# Designing a minibinder against FlgC

A phenylalanine projecting from a helix marks the middle of this site on FlgC, a flagellar basal body rod protein from Oceanospirillales. Around it lies a mostly helical surface of hydrophobic side chains and scattered charges. All structures and binding effects described here were inferred by computation, and none was measured.

Target sequence, possibly a single domain of the protein: MSFQGLYALSSQSMFVQDVRINTVAGNLVNADVAASSENQVYQTQDVVLGPARVGTLFSASGSSALFGVMVNEIIRSDKPVNVRYQPDHPMADKDGRVFYPAIDRAEQMANMMSAARSFDTAVSLFSTGRQMQDRLIDLINL

Starting binder, 63 residues: DDDDDDDLAKKAMKRLVKGVKALRKNDKKDDEDVKIIIKIVLERIAKLAKLFPDDVDEFVKEL

Predicted structure:
Amino acid sequence: MSFQGLYALSSQSMFVQDVRINTVAGNLVNADVAASSENQVYQTQDVVLGPARVGTLFSASGSSALFGVMVNEIIRSDKPVNVRYQPDHPMADKDGRVFYPAIDRAEQMANMMSAARSFDTAVSLFSTGRQMQDRLIDLINL
Amino acid sequence: DDDDDDDLAKKAMKRLVKGVKALRKNDKKDDEDVKIIIKIVLERIAKLAKLFPDDVDEFVKEL
């Protein structure tokens, strides 16, 4: 694996984990937002990942593409809403129903911690790849 | 190539900064989980700023 391959993989991972972090934050700040109808409820965002070419591997047998992971899209979840009977609530409909997003806060916090750990690993690999590239350049300049 | 890789990392930094700004303006900023997320995001901004010292002022001037 080349230094550019490590660099590309780690930079791509940093971006992916950052998107995950921001998605969790959006879901959490909207978790308790009441709506008067199912159509007005905040739809949670889910991150869809896919392969992306990030470099080229060179070996004795030739060259091949190096693939990492990228964010393909951020989709709106179609999860069912939570319905609560709260007839005195300002957002209650004619039947006394109030609609809430189906968000598990503990799950979102766990996802945040997972994304943060993966982000830290990517930053370390990125820093290492940059240092190795700098050392090689120094040797060439001698 | 290397410019594309740096752009992805810099985009991550921009998104983290924008996210913190939005969380600090949100009505939920005093929620305990939201406070934890703000701290987590600020820590990652600091790590990225060390990787891109020439760009740090541009990214963090609004914090």

That phenylalanine, the target's Phe119, met Leu16 from the binder's first helix and Arg44 and Leu48 from its second. A loop between these helices reached the target's Val29. Each candidate carried one mutation, chosen by a script, and was compared with its parent, the best design up to that point.

## 1. Ile37→Ala

The Ile37→Ala candidate was set against the parent, and its predicted binding was about equivalent. In the second helix, isoleucine had touched the target's Ala25, Leu28, Met109 and Met112. Alanine reached only Met112, while the binder's Arg44 gained contact with the target's Ala116. Trimming such a well-packed side chain often costs something, and the contacts did not explain the tolerance here. The parent stayed.

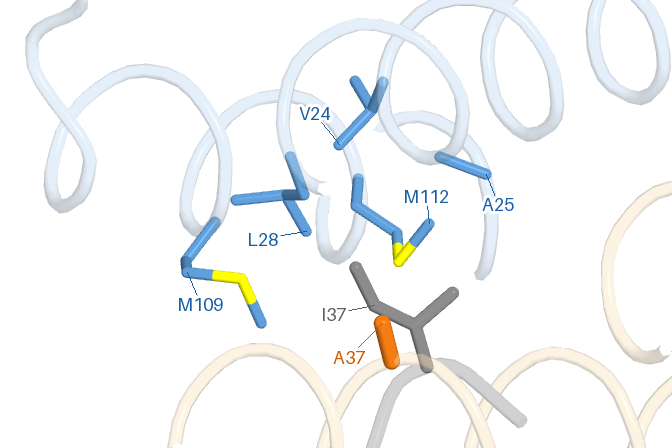
Ile37→Ala near the target's Ala25, Leu28, Met109 and Met112, with the old side chain gray, the new one orange and target residues blue. Throughout, dashed lines are the polar contacts of just the one model drawn; a bond that most other predictions lack is treated as absent in the text.

## 2. Lys11→Tyr

Lys11→Tyr was a predicted gain for binding. This first-helix lysine had made no lasting contact with the target, whereas tyrosine lay against the target's Phe15. An aromatic ring offers a broad, rigid surface for covering another ring, which probably accounted for the gain. This candidate became the parent.

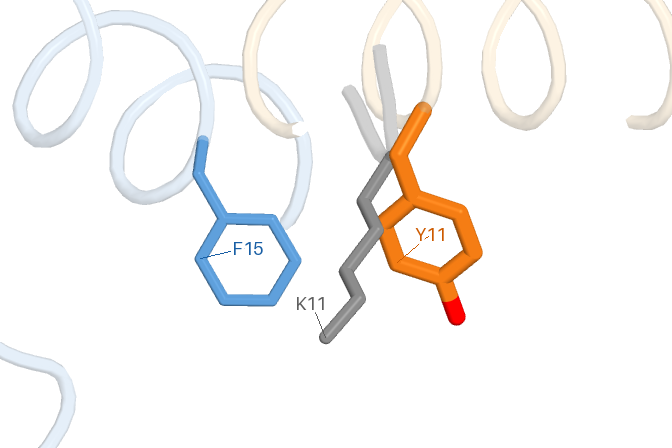
Lys11→Tyr beside the target's Phe15.

## 3. Ile37→Leu

With Ile37→Leu, computed target engagement was comparable to the parent's. Leucine kept the target's Ala25 and Met112 but let go of Leu28 and Met109. The binder's Asp33 picked up the target's Leu28, and its Leu16 lost the target's Ile21. As with alanine, the exact shape at position 37 seemed to matter little. Isoleucine was retained.

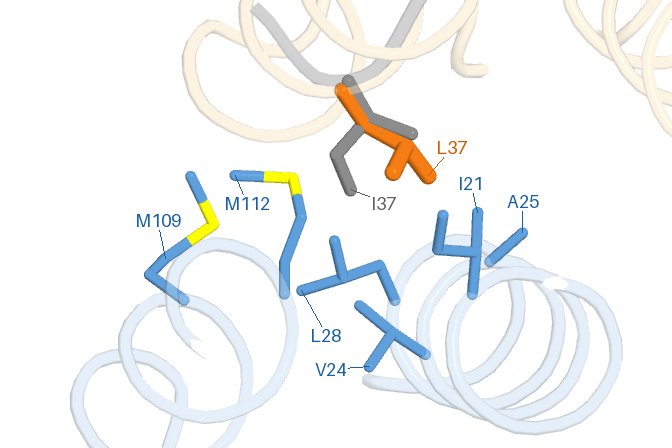
Ile37→Leu among the target's Ala25, Leu28, Met109 and Met112.

## 4. Arg44→His

The model indicated that Arg44→His greatly weakened the interface, and it was dropped. Arginine had rested on the target's Phe119 and formed a salt bridge with Asp120. Histidine touched Phe119 and Ala116, but offered Asp120 only a hydrogen bond. Binder residues Leu16, Ile37 and Lys47 also lost packing, although Asp5 gained a backbone hydrogen bond with the target's Ser11. A shorter, mostly neutral side chain was probably a poor substitute for the charge pair.

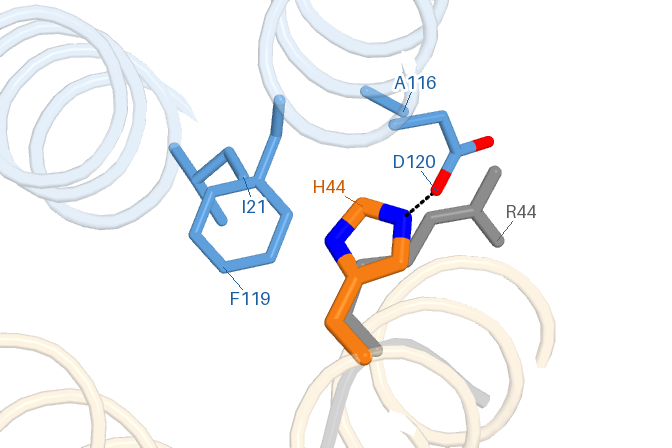
Arg44→His with the target's Ala116, Phe119 and Asp120.

## 5. Leu16→Ile

For Leu16→Ile, the prediction was sharply reduced binding. Leucine had fitted among the target's Asp18, Ile21 and Phe119; with isoleucine, the binder could not be placed reliably on the target. Isoleucine branches closer to the backbone, which may have spoiled the fit, though no dependable structure was available to check this. Leucine stayed.

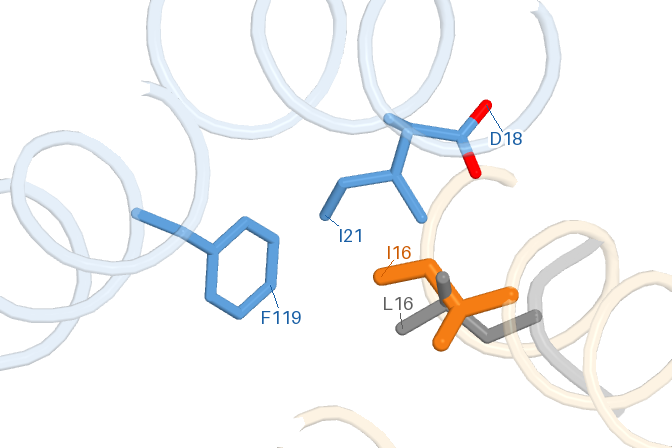
Leu16→Ile with the target's Asp18, Ile21 and Phe119.

## 6. Arg44→Ile

The Arg44→Ile candidate's expected affinity decreased steeply. No trustworthy bound arrangement emerged, so there were no new contacts to compare. Isoleucine cannot reproduce arginine's salt bridge to the target's Asp120, and the result suggested that hydrophobic bulk beside Phe119 was not enough. The mutation was discarded.

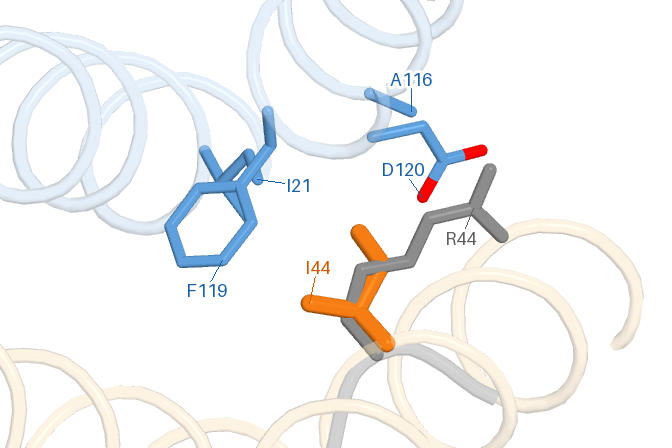
Arg44→Ile near the target's Ala116, Phe119 and Asp120.

## 7. Leu23→Phe

When Leu23→Phe was compared with the parent, its modelled binding was judged far worse. Leucine, late in the first helix, had touched the target's Ala25, and phenylalanine added Val29. However, the binder's Asn26 lost Val29 and its Leu16 lost the target's Ile21. The larger ring may have crowded its neighbours out of position, so an added contact need not mean a better fit. Leucine was kept.

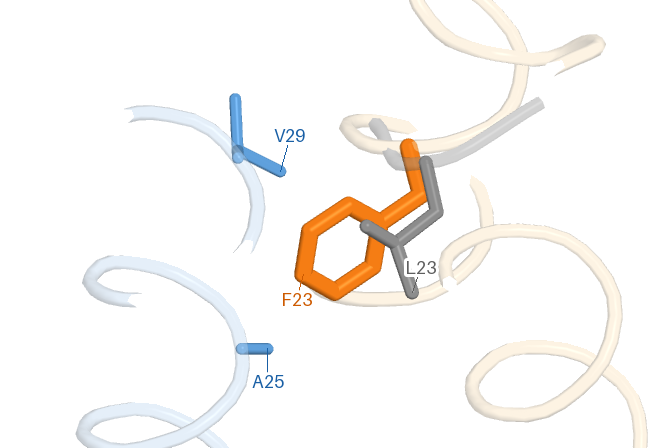
Leu23→Phe beside the target's Ala25 and Val29.

## 8. Lys28→Leu

Lys28→Leu was a large predicted loss for binding and was not adopted. In the binder's loop, both lysine and leucine leaned on the target's Val29, so the contacts left the loss unexplained. Lysine's positive charge may have suited the acidic surroundings, which included the target's Asp32, but no salt bridge was modelled there.

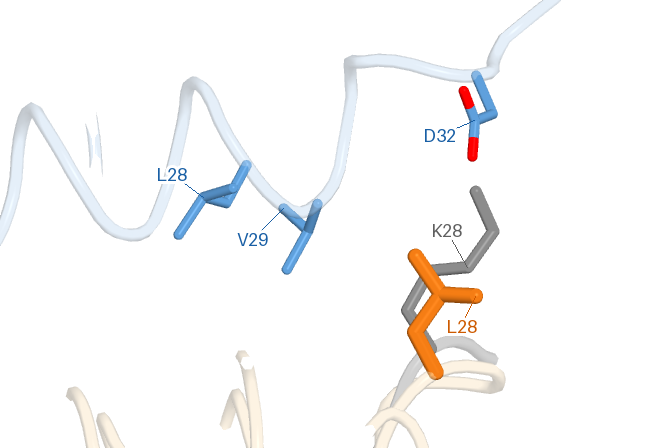
Lys28→Leu on the binder, near the target's Leu28, Val29 and Asp32.

## 9. Lys28→Tyr

Under Lys28→Tyr, computed engagement fell far below the parent's. Tyrosine preserved the contact with the target's Val29, but the binder's Leu16, Leu23 and Asn26 came away from the target's Ile21, Ala25 and Val29, respectively. Both replacements had touched Val29, which suggested that lysine supplied something more, perhaps charge or flexibility. It remained in place.

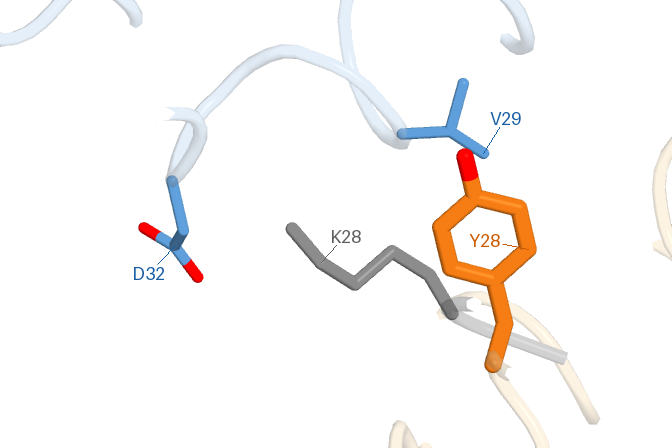
Lys28→Tyr near the target's Val29 and Asp32.

## 10. Arg44→Lys

According to the model, Arg44→Lys weakened the interface, though less severely than histidine or isoleucine had. Lysine kept the target's Phe119 and the salt bridge to Asp120, and added packing with Ala116 and Asp120. The retained charge plausibly limited the damage, but the contacts did not show why there was any. Arginine stayed.

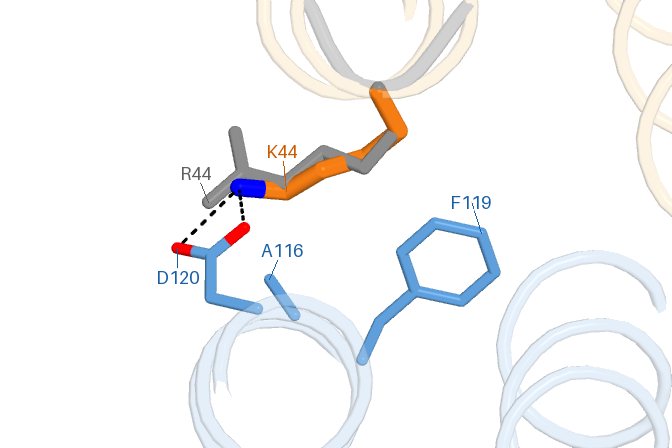
Arg44→Lys with the target's Ala116, Phe119 and Asp120.

## 11. Leu8→Met

The prediction for Leu8→Met was essentially no change in binding. In the first helix, leucine had touched the target's Ser11 and Phe15, and methionine kept only Ser11. With the binder's Tyr11 also covering Phe15, leucine's share may have been dispensable. The parent was unchanged.

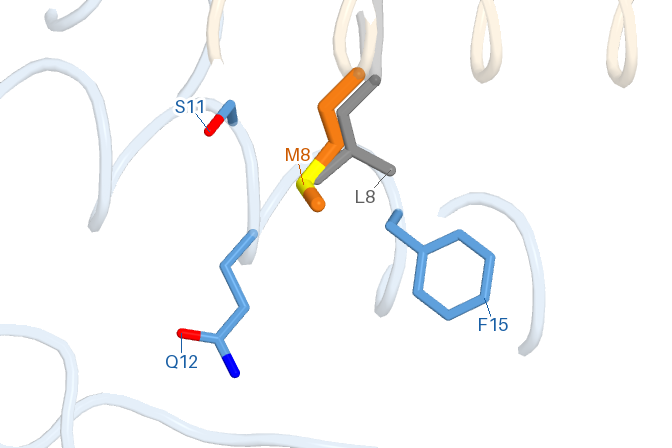
Leu8→Met near the target's Ser11, Gln12 and Phe15.

## 12. Gly19→Leu

The Gly19→Leu candidate's predicted affinity increased. Glycine, in the first helix, had only grazed the target's Asn22. Leucine settled against Ile21, Asn22 and Ala25, although the binder's Leu16 gave up its own contact with Ile21. The new side chain probably filled a vacant space, and leucine also favors a helix more than glycine does. This became the parent, carrying both Tyr11 and Leu19.

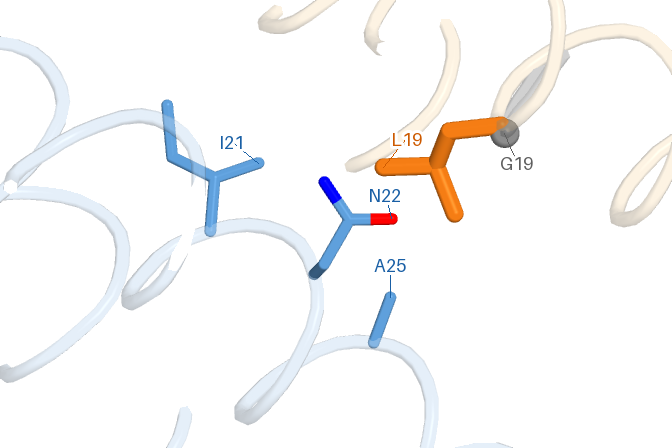
Gly19→Leu against the target's Ile21, Asn22 and Ala25.

## 13. Asp33→Glu

Asp33→Glu was weighed against the new parent, and its computed binding was judged equivalent. Early in the second helix, either acid formed a salt bridge with the target's Arg105 and touched Met109. The longer glutamate also packed along Arg105, to no evident benefit. Aspartate was kept.

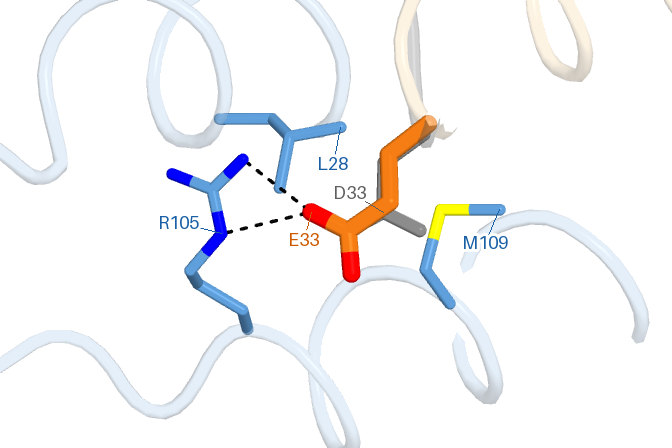
Asp33→Glu near the target's Leu28, Arg105 and Met109.

## 14. Arg44→Lys

In the parent containing Leu19, Arg44→Lys was predicted to be binding-neutral. Lysine again preserved the target's Phe119 contact and Asp120 salt bridge while adding packing with Ala116 and Asp120. Elsewhere, the binder's Asp6 lost its salt bridge to the target's Arg130. Leu19 may have made the interface more forgiving than in candidate 10, but the local contacts were the same in both. Arginine was retained.

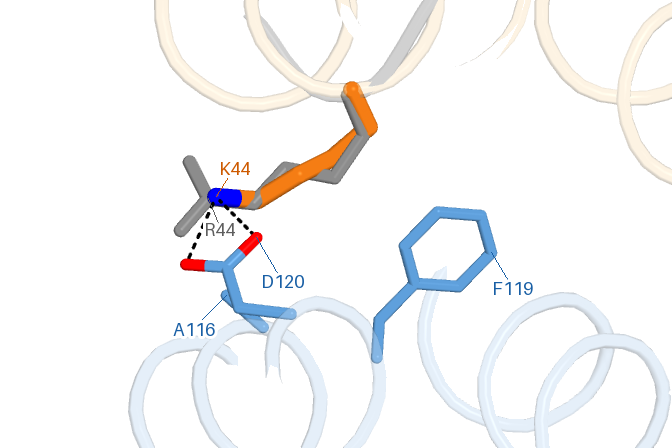
Arg44→Lys beside the target's Ala116, Phe119 and Asp120.

## 15. Lys50→Asp

Lys50→Asp left modelled engagement close to the parent's and was not carried forward. Neither side chain at this second-helix position held a steady target contact. The binder's Leu51 gained packing with the target's Val123 and Arg130, while salt bridges from binder Asp6 to Arg130 and binder Lys47 to Asp120 disappeared. These shifts may have cancelled, or each may have mattered little.

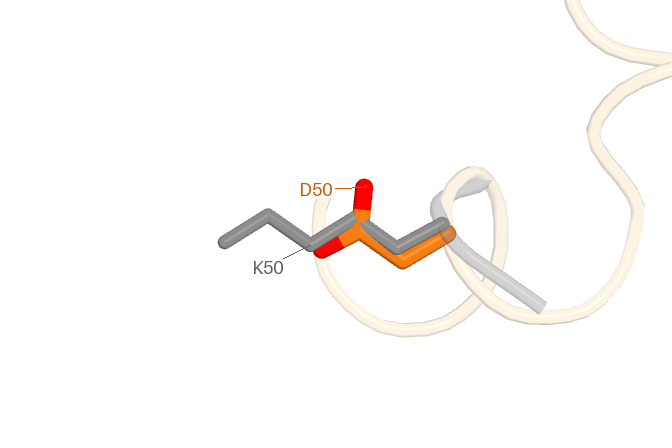
Lys50→Asp, with no target residue close enough to be drawn.

## 16. Asp1→Pro

The model suggested that Asp1→Pro left the strength of the interface intact. At the binder's N-terminus, aspartate had no stable partner, and proline merely brushed the target's Gln133. The binder's Leu16 regained the target's Ile21. The chain end seemed too peripheral to matter, and the parent stood.

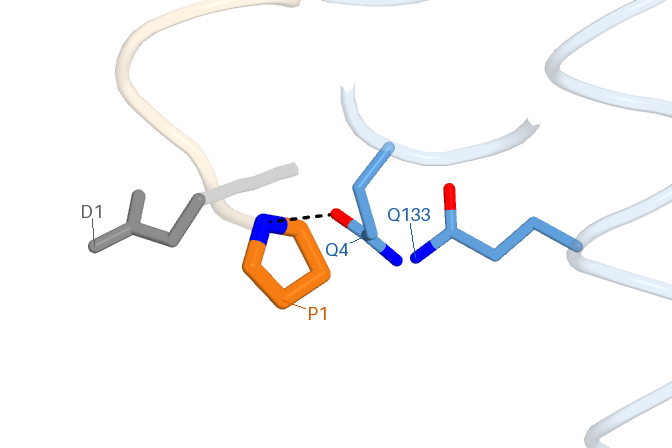
Asp1→Pro near the target's Gln4 and Gln133.

## 17. Lys47→Gln

For Lys47→Gln, the predicted effect on binding was negligible. This second-helix lysine had packed against the target's Asp120 and formed a salt bridge with it, whereas glutamine made a hydrogen bond. The binder's Asp5 also lost the target's Ala8. Since Arg44 still paired with Asp120, another positive charge was probably optional. Lysine stayed.

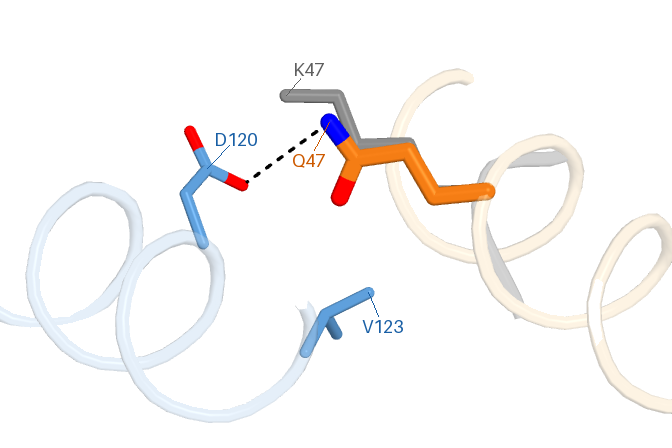
Lys47→Gln near the target's Asp120 and Val123.

## 18. Asp2→Ser

The Asp2→Ser candidate's expected affinity was maintained. At the start of the first helix, serine kept aspartate's contact with the target's Tyr7 but lost its hydrogen bond to Gln133. Bonds at an interface's edge compete with water, which may explain the indifference. The mutation was not kept.

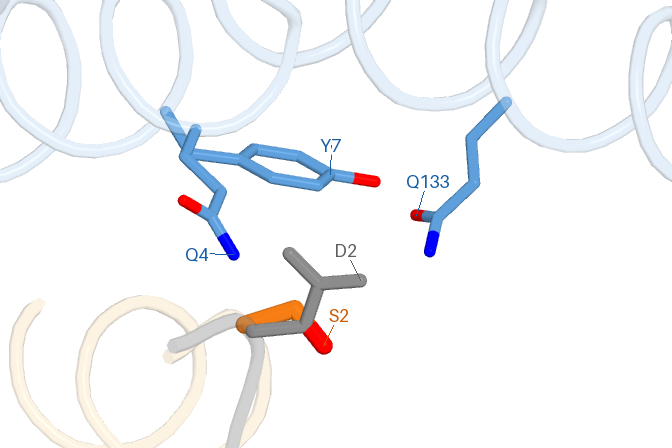
Asp2→Ser near the target's Gln4, Tyr7 and Gln133.

## 19. Leu8→Thr

Set beside the parent, Leu8→Thr was judged equivalent in predicted binding. Like methionine, threonine kept the target's Ser11 and lost Phe15, while the binder's Leu16 recovered the target's Ile21. Position 8 apparently tolerated even a small polar side chain. Leucine remained.

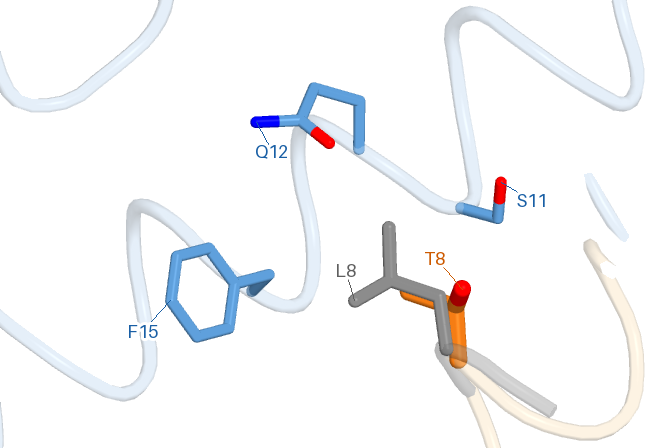
Leu8→Thr near the target's Ser11, Gln12 and Phe15.

## The resulting design

The best design overall was candidate 12, combining Lys11→Tyr and Gly19→Leu. Its interface was modelled with confidence, and its predicted binding was far better than the starting binder's.

Final sequence: DDDDDDDLAKYAMKRLVKLVKALRKNDKKDDEDVKIIIKIVLERIAKLAKLFPDDVDEFVKEL

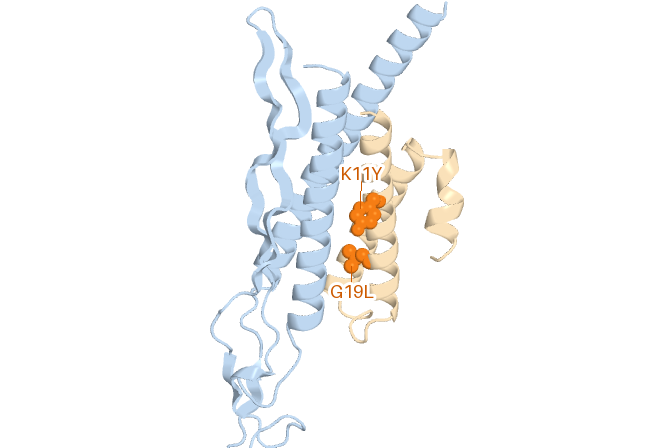
The whole final complex, with the target pale blue, the binder pale orange and side chains that differ from the start as orange spheres.

## What the target wanted from a binder

Along the binder's first helix, the predictions favored an aromatic tyrosine at position 11 against the target's Phe15, and leucine at 19 against the target's Ile21, Asn22 and Ala25. Both gains came where the binder had made little or no contact. Leucine was also preferred at 16, beside the target's Phe119, and at 23, beside its Ala25.

In the second helix, the predictions favored a long, positively charged side chain at 44, lying over the target's Phe119 and pairing with its Asp120. Arginine was the safer choice, since lysine matched it in only one parent. In the loop, they favored lysine at 28, for uncertain reasons.

Binder positions 1, 2, 8, 33, 37, 47 and 50 tolerated the replacements tried, though only acids were examined at 33, opposite the target's Arg105. Other contacts, including those of the binder's Arg15, Leu48 and Leu51, went untested. The predictions argued against isoleucine at 16, a bulky ring at 23, leucine or tyrosine at 28, and giving up the long, charged side chain at 44.